# Shaping a nanobody against a strand edge and its neighboring helix

The target is a VWFA domain-containing protein from Endozoicomonas, and this site poses a mixed chemical problem. An exposed strand offers backbone hydrogen bonds, hydrophobic side chains lie between that strand and a helix, and charged residues ring the patch. A binder has to cover the greasy part while finding partners for any polar groups it takes out of water.

Target sequence: MAFKTPSSGKEADLGVAEILSALDSHDSTPMASGLWHTVHQICQSNAERRLILMITDGAPDIDHHDAVVDLVKRCGCSGIDVVGLGINIQLPEELFPTSLMIEQLYQLKSSLFALTRDWLIQ

Starting nanobody: EVQLLESGGGLVQPGGSLRLSCAASGRTFSILAMGWFRQAPGKGREFVATIRLGSGRTYYGDSVKGRFTISRDNSKNTAYLQMNSLRAEDTAVYYCAASNFVTPNTDREYLMAYWGQGTQVTVSS

Predicted starting complex, target first:
């Protein structure tokens, strides 16, 4: 999904931003595979700012932990920001240096607002 | 659903020390970071310090680096701010804050989801 921010100044300094989400659950494809799929999709985007929101209710199993850490780091080096959103789980800092946590649905709107505000200002 | 209770404020002479405490209660599982902001009369809120509760990684505002130390005790859901070498310009209401959103570089006021009522710190001879 892509969106545009409103112009505040008028020149072509408005960024076109692309935000994709990847979903992970304990009964689904390993987190690394889901993240790779989402990276493949967002690499096809021409957006100036690109963000992947990794939504998960569980940490990756031990066999895939280092792969996820490496993938998130490589995304950052390539100008793709990755943010972890843990549902009832605190994501380790090494996995997702930028992360959100919610326990209840009412926290989702304010948490996503804070994330998008912080990301867009940068 | 989260309540933050500050304590430890008061009057102190320049060069003195105070220790602030902030106890979190309620649905605290989602809290990833705690910290302090301060507001002097006629000014906006200024970032003081935050700590990530999981890693213990700390962040400080430029005006307090080297003088203030933030710490936490996760068993008590409490964060502490040790304030040393206090100066008149440190006079402010200190607000505890907590967040369910963290970044690697800075913690900002808009990232904070929960706020305490504040405690007065006055540095005066």
């Amino acid at each position: 999904m892509a969106f545009k921010t409103p112009s505040s100044g008028k020149e072509a300094d408005l960024g076109v931003a692309e935000i994709l989400s990847a979903l992970d659950s304990h009964d689904s494809t390993p987190m690394a595979s889901g993240l790779w799929h989402t990276v493949h999709q967002i690499c096809q985007s021409n957006a100036e700012r690109r963000l992947i929101l990794m939504i998960t209710d569980g940490a990756p199993d031990i066999d895939h932990h280092d792969a996820v850490v490496d993938l998130v780091k490589r995304c950052g080096c390539s100008g793709i920001d990755v943010v972890g959103l843990g549902i009832n789980i605190q994501l380790p800092e090494e996995l997702f240096p930028t992360s959100l946590m919610i326990e209840q649905l009412y926290q989702l709107k304010s948490s996503l607002f804070a994330l998008t505000r912080d990301w867009l200002i940068q | 659903e989260v309540q933050l209770l500050e304590s430890g404020g008061g009057l102190v002479q320049p060069g003195g020390s105070l220790r602030l405490s902030c106890a979190a209660s309620g649905r605290t599982f989602s809290i990833l970071a705690m910290g302090w902001f301060r507001q002097a009369p006629g000014k906006g809120r200024e970032f003081v310090a935050t700590i990530r509760l999981g890693s213990g990684r700390t962040y400080y505002g430029d005006s307090v680096k080297g003088r203030f130390t933030i710490s936490r005790d996760n068993s008590k859901n409490t964060a502490y701010l040790q304030m040393n070498s206090l100066r008149a310009e440190d006079t402010a209401v200190y607000y505890c804050a907590a967040s369910n959103f963290v970044t690697p570089n800075t913690d900002r006021e808009y990232l904070m989801a929960y706020w305490g009522q504040g405690t007065q710190v006055t540095v005066s001879s």

All structures and binding outcomes here are computer predictions, not measurements. Residues are numbered sequentially along each chain, without an antibody numbering scheme.

Initially, the binder's CDR3 pairs with the target strand at S99 and M101 and reaches the helix at L115, R117 and D118. CDR2 faces target E93, while CDR1 covers target N88, Q90, M101 and E103. Each mutant is made from the running best and compared with it, and its changes carry forward only if it scores higher.

## Around target E93

The first mutant combines G54L and V102L. Binder G54 has no steady contact, and V102 makes a backbone hydrogen bond with target S99. Predicted binding is reduced. L54 now rests on target Q90, and L102 reaches E93 while keeping the backbone bond, but binder R52 loses its bond to the target P97 backbone. Replacing a flexible glycine may strain CDR2, though the two changes are not separated here.

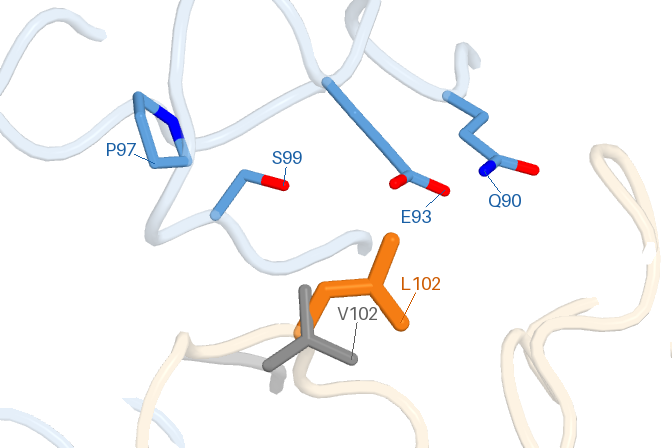
V102L near target Q90, E93, P97 and S99, with the old side chain gray, the new one orange and target residues blue. Dashes in these pictures mark polar contacts in a single prediction; some don't hold up in repeat predictions, and the text doesn't count them.

R52N changes a binder arginine that lies against target E93, forms a salt bridge with it and hydrogen-bonds to the P97 backbone. This mutant scores far below the starting design, and the model cannot place it reliably. Asparagine is shorter and neutral, so it probably lacks both the reach and the charge to hold the glutamate.

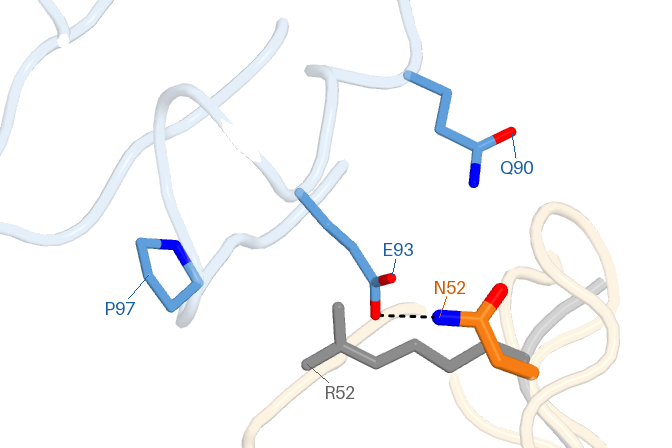
R52N beside target Q90, E93 and P97.

## CDR3 and the helix

Next, V102L is paired with Y110F. Binder V102 has its backbone bond to target S99, while Y110 lies against R117 and D118 and hydrogen-bonds to D118. Predicted binding is improved, and both changes carry forward.

L102 adds contact with target E93, and F110 extends to I121. The tyrosine's hydrogen bond is gone, but binder N105 now bonds to D118. Plausibly the ring suits the nonpolar parts of this helix while another residue satisfies the carboxylate. Neither change can take sole credit.

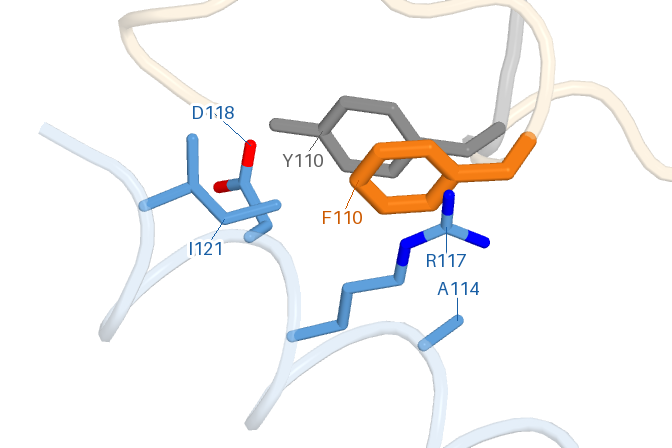
Y110F against target A114, R117, D118 and I121.

I31T and T103S each shrink a side chain. Binder I31 only grazes target Q90, and T103 hydrogen-bonds to D118. The pair scores above the running best and replaces it. T31 has no steady contact, S103 keeps the D118 bond, and binder L32 gains contact with target L100. The smaller residues may let the loops settle, although the contacts explain little of the gain.

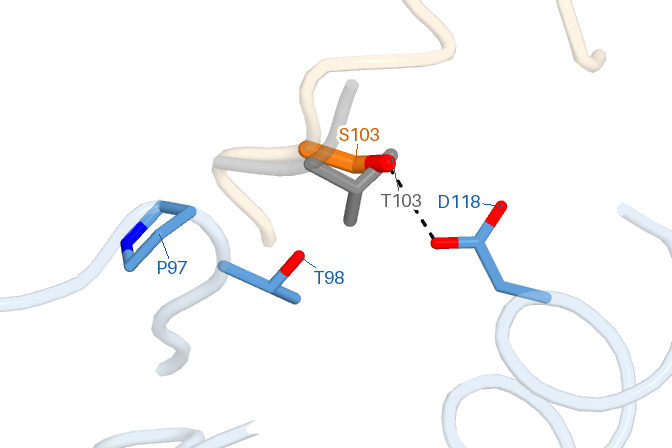
T103S with target P97, T98 and D118.

## Along the strand edge

L102W and F110W introduce tryptophans. Binder L102 touches target E93 and pairs with S99, and F110 covers R117, D118 and I121. Predicted binding is greatly reduced. W102 keeps the backbone pairing and hydrogen-bonds to E93, but binder R52 loses its salt bridge there, and W110 touches only D118. The larger rings probably disturb contacts that already fit.

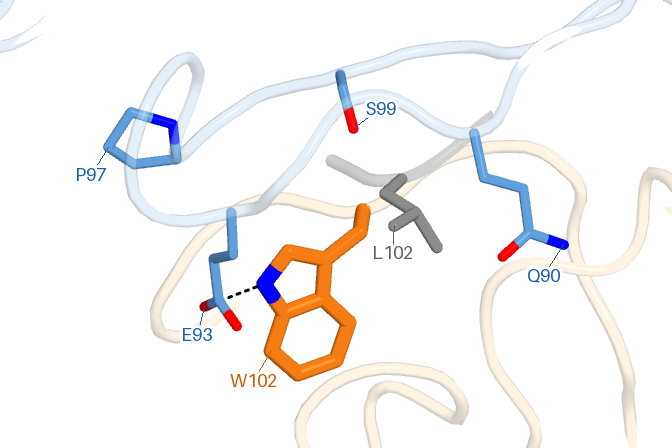
L102W among target Q90, E93, P97 and S99.

In the mutant with L32F and P104R, the original leucine sits on target Q90, L100 and M101, and the proline on P97 and T98. The result falls far below the running best. F32 reaches the same residues, but R104 only brushes T98, and binder S55 loses its bonds to target E93. Crowding at position 32 or losing proline's rigidity could be responsible.

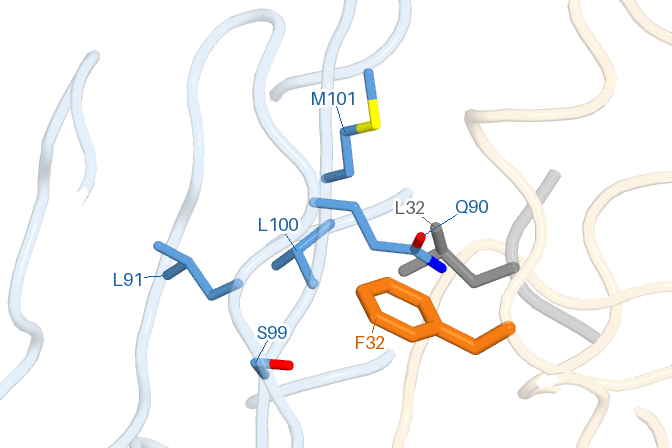
L32F beside target Q90, L91, S99, L100 and M101.

N100G and L102G remove side chains from CDR3. Binder N100 bonds to the target M101 backbone through both its own backbone and its side chain, and also bonds to S111. L102 pairs with target S99 and touches E93. Predicted binding drops sharply, with no dependable pose. Glycine can still make backbone bonds, so the likely costs are lost side-chain contacts and a floppier loop.

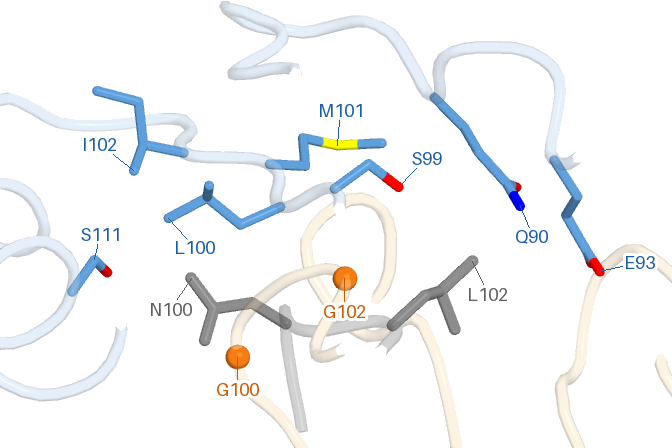
N100G and L102G laid onto the earlier design's pose, near target E93, S99, M101 and S111.

S30Y comes with L102T. Binder S30 touches target M101 and hydrogen-bonds to E103, while L102 meets E93 and S99. This mutant scores far below the running best. Y30 spreads over target N88, M101, I102 and E103, trading the E103 bond for one to N88. T102 adds a bond to S99 but leaves E93, and binder F101 loses target A114. The new contacts may come at the price of shifting the loops.

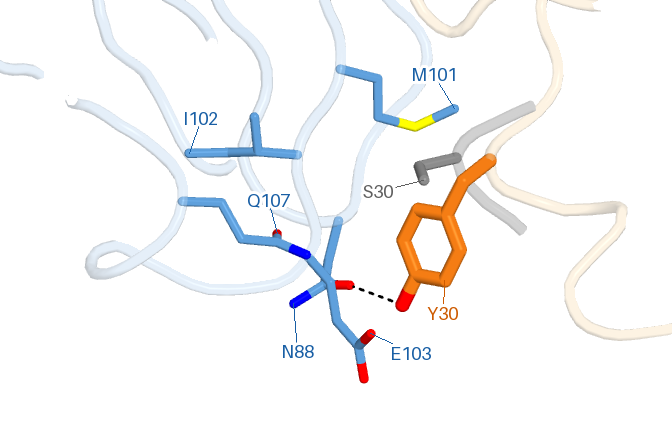
S30Y with target N88, M101, I102, E103 and Q107.

R27F and N100F swap polar residues for aromatic ones. Binder R27 skims target E103 and Q104, and N100 bonds to M101 and S111. Predicted binding is much reduced, and the model finds no convincing placement. Phenylalanine cannot make asparagine's side-chain bonds, a shortcoming it shares with glycine. That suggests N100 matters, although both tests include a second change.

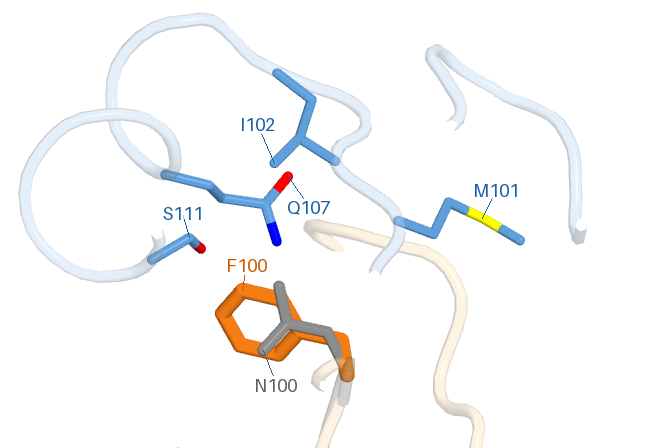
N100F laid onto the earlier design's pose, near target M101, I102, Q107 and S111.

## The helix face and the E93 flank

S55P is combined with F110W. Binder S55 hydrogen-bonds to target E93 through both backbone and side chain, and F110 lies on R117, D118 and I121. The mutant scores below the running best. W110 keeps those helix contacts, whereas P55 hardly reaches E93. Proline has neither a backbone NH nor a hydroxyl, which makes the lost bonds a reasonable suspect.

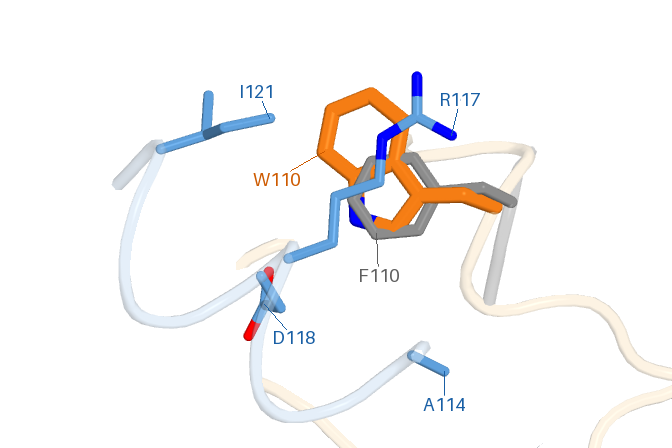
F110W against target A114, R117, D118 and I121.

F101W and N105D both alter CDR3. Binder F101 nestles against target L100, A114 and L115, and N105 touches and bonds to D118. A large reduction in predicted binding follows. W101 loses A114, D105 has no steady contact, and binder N100 loses its bond to target S111. The indole may be too large, and the new aspartate is probably repelled by D118.

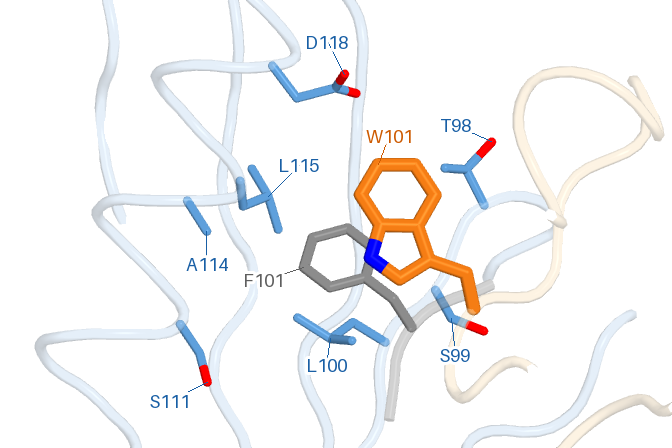
F101W among target L100, S111, A114, L115 and D118.

S55H and L102Y place rings near target E93, which binder S55 bonds to and L102 touches. Predicted binding is reduced. Both new residues contact E93, H55 hydrogen-bonds to it, and Y102 keeps the S99 pairing. The backbone bond from position 55 disappears, but otherwise the contacts offer little explanation.

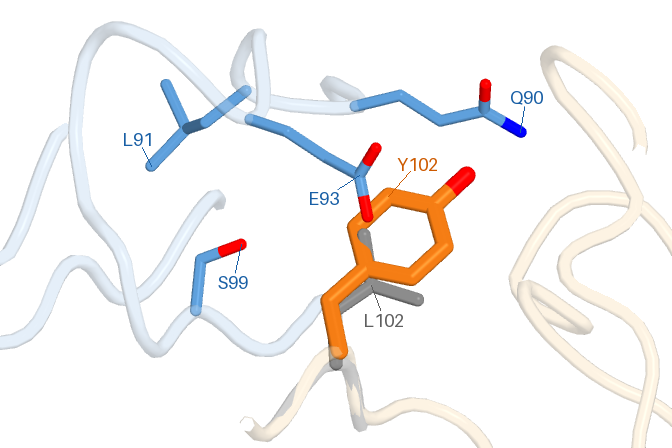
L102Y near target Q90, L91, E93 and S99.

## CDR1 and the target loops

F29K changes a binder ring that rests on target N88, M101 and E103. It scores above the running best and is carried forward. K29 gives up M101, stays against N88 and E103, and adds a hydrogen bond to the N88 backbone. Lysine likely suits this polar rim because its chain can still pack while its amine donates a bond. Nearby E103 may also favor the positive charge, though no salt bridge is seen.

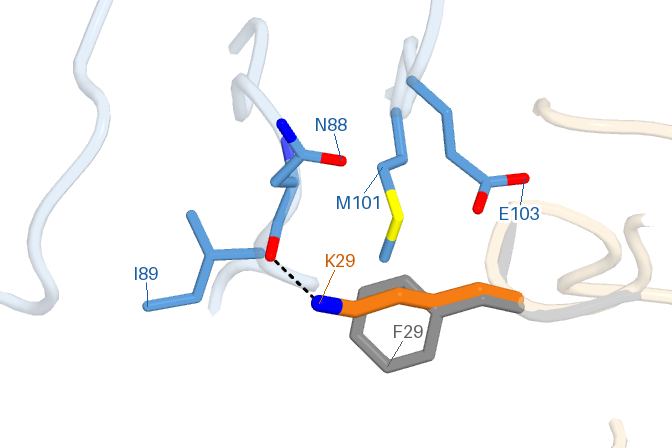
F29K with target N88, I89, M101 and E103.

## Side chains over the strand and helix

L102M changes a binder leucine whose only steady contact in the running best is the backbone bond to target S99. Predicted binding is reduced. M102 keeps that bond and adds contact with E93, so the contacts do not explain the loss. Methionine's greater flexibility is one possible cost.

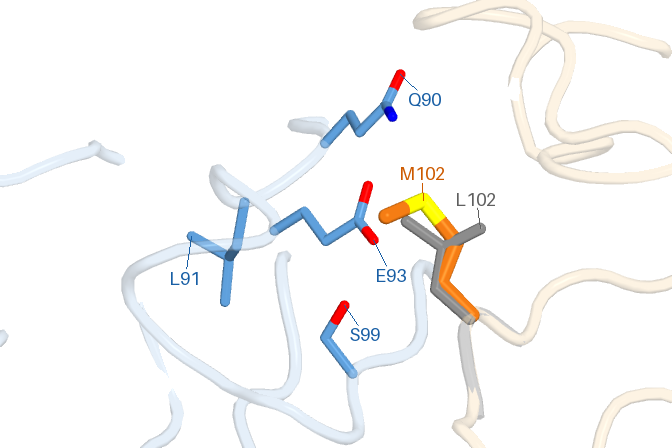
L102M beside target Q90, L91, E93 and S99.

F101W now appears with N105Q. Binder F101 touches target L100, S111, A114 and L115, and N105 bonds to D118. The pair scores far below the running best. W101 picks up T98 but loses S111 and A114, while Q105 leaves D118 and only grazes Q122. Glutamine is neutral, so repulsion cannot explain both F101W mutants. A poorly fitting indole, the missing D118 bond, or both would account for them.

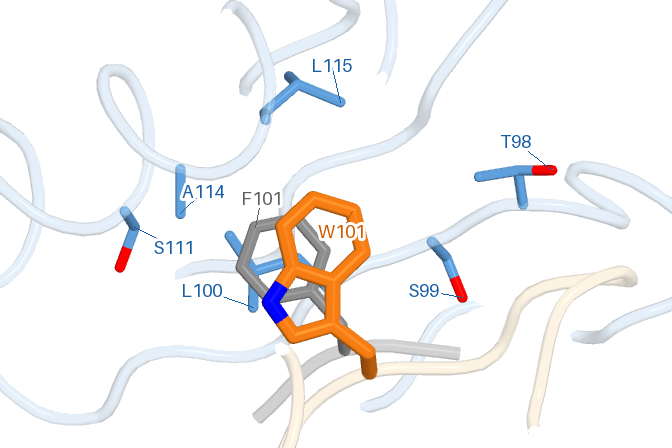
F101W with target T98, L100, S111, A114 and L115.

L102F is paired with F110Y, which restores the starting tyrosine. Binder L102 pairs with target S99, and F110 covers R117, D118 and I121. Predicted binding is strongly reduced. Those contacts persist and Y110 bonds to D118, yet binder F101 loses target S111 and A114. Either change might pull F101 away from the helix, a cost the extra hydrogen bond apparently does not repay.

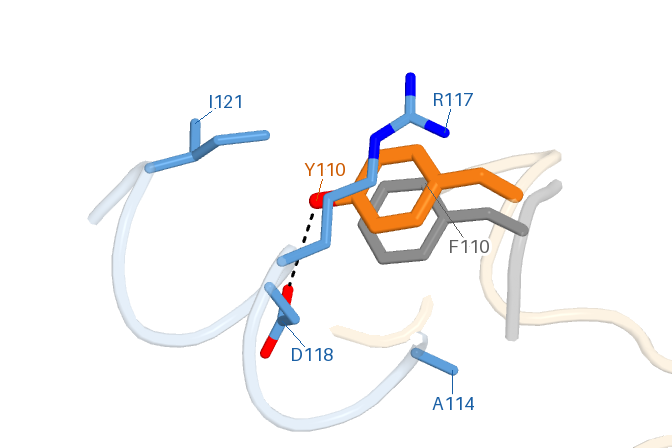
F110Y against target A114, R117, D118 and I121.

L32F is tried with P104S. Binder L32 contacts target Q90, L100 and M101, and P104 rests on T98. This mutant lands far below the running best and has no reliable pose. As with the earlier L32F mutant, extra bulk over the strand and a less rigid CDR3 are both plausible causes, and they cannot be told apart.

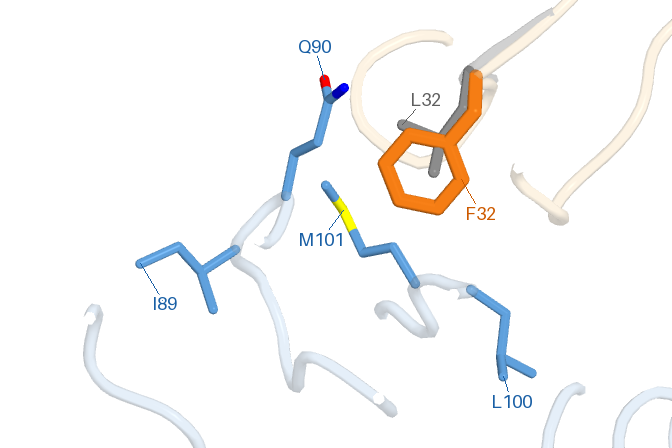
L32F laid onto the earlier design's pose, near target I89, Q90, L100 and M101.

## The whole interface

The best design carries F29K, I31T, V102L, T103S and Y110F. It scores far above the starting nanobody, and its interface is predicted with confidence.

Final sequence: EVQLLESGGGLVQPGGSLRLSCAASGRTKSTLAMGWFRQAPGKGREFVATIRLGSGRTYYGDSVKGRFTISRDNSKNTAYLQMNSLRAEDTAVYYCAASNFLSPNTDREFLMAYWGQGTQVTVSS

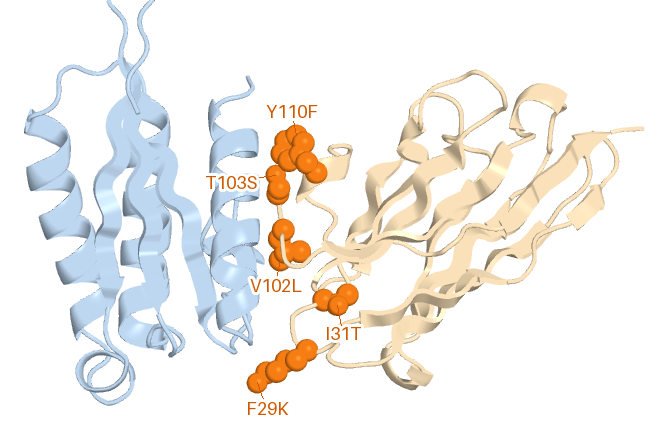
The final complex, with the target pale blue, the binder pale orange and side chains that differ from the start as orange spheres.

At the center of this site, the predictions favor a CDR3 that pairs with the target strand through binder positions 100 and 102. Asparagine at 100 adds side-chain bonds to target M101 and S111, and phenylalanine at 101 fits against target L100, A114 and L115. Leucine is the favored choice at 102, although only methionine is compared with it in isolation. Binder L32 and P104 pack on either side, and mutants replacing them together fare badly.

Around that center, the predictions favor partners for the target's acidic residues. Target E93 takes the long, positive R52 and the small donor S55, and target D118 takes bonds from binder S103, N105 and R108, with the plain ring of F110 alongside. Near target N88 and E103, the favored binder residues are lysine at 29 and a small hydroxyl at 30.

The predictions argue against shortening and neutralizing R52. With less certainty, because the changes come in pairs, they also disfavor larger rings at 32, 101, 102 and 110, glycine in the paired strand, and replacing N105. Extra contacts alone are a poor guide here, since several mutants gain them while predicted binding falls.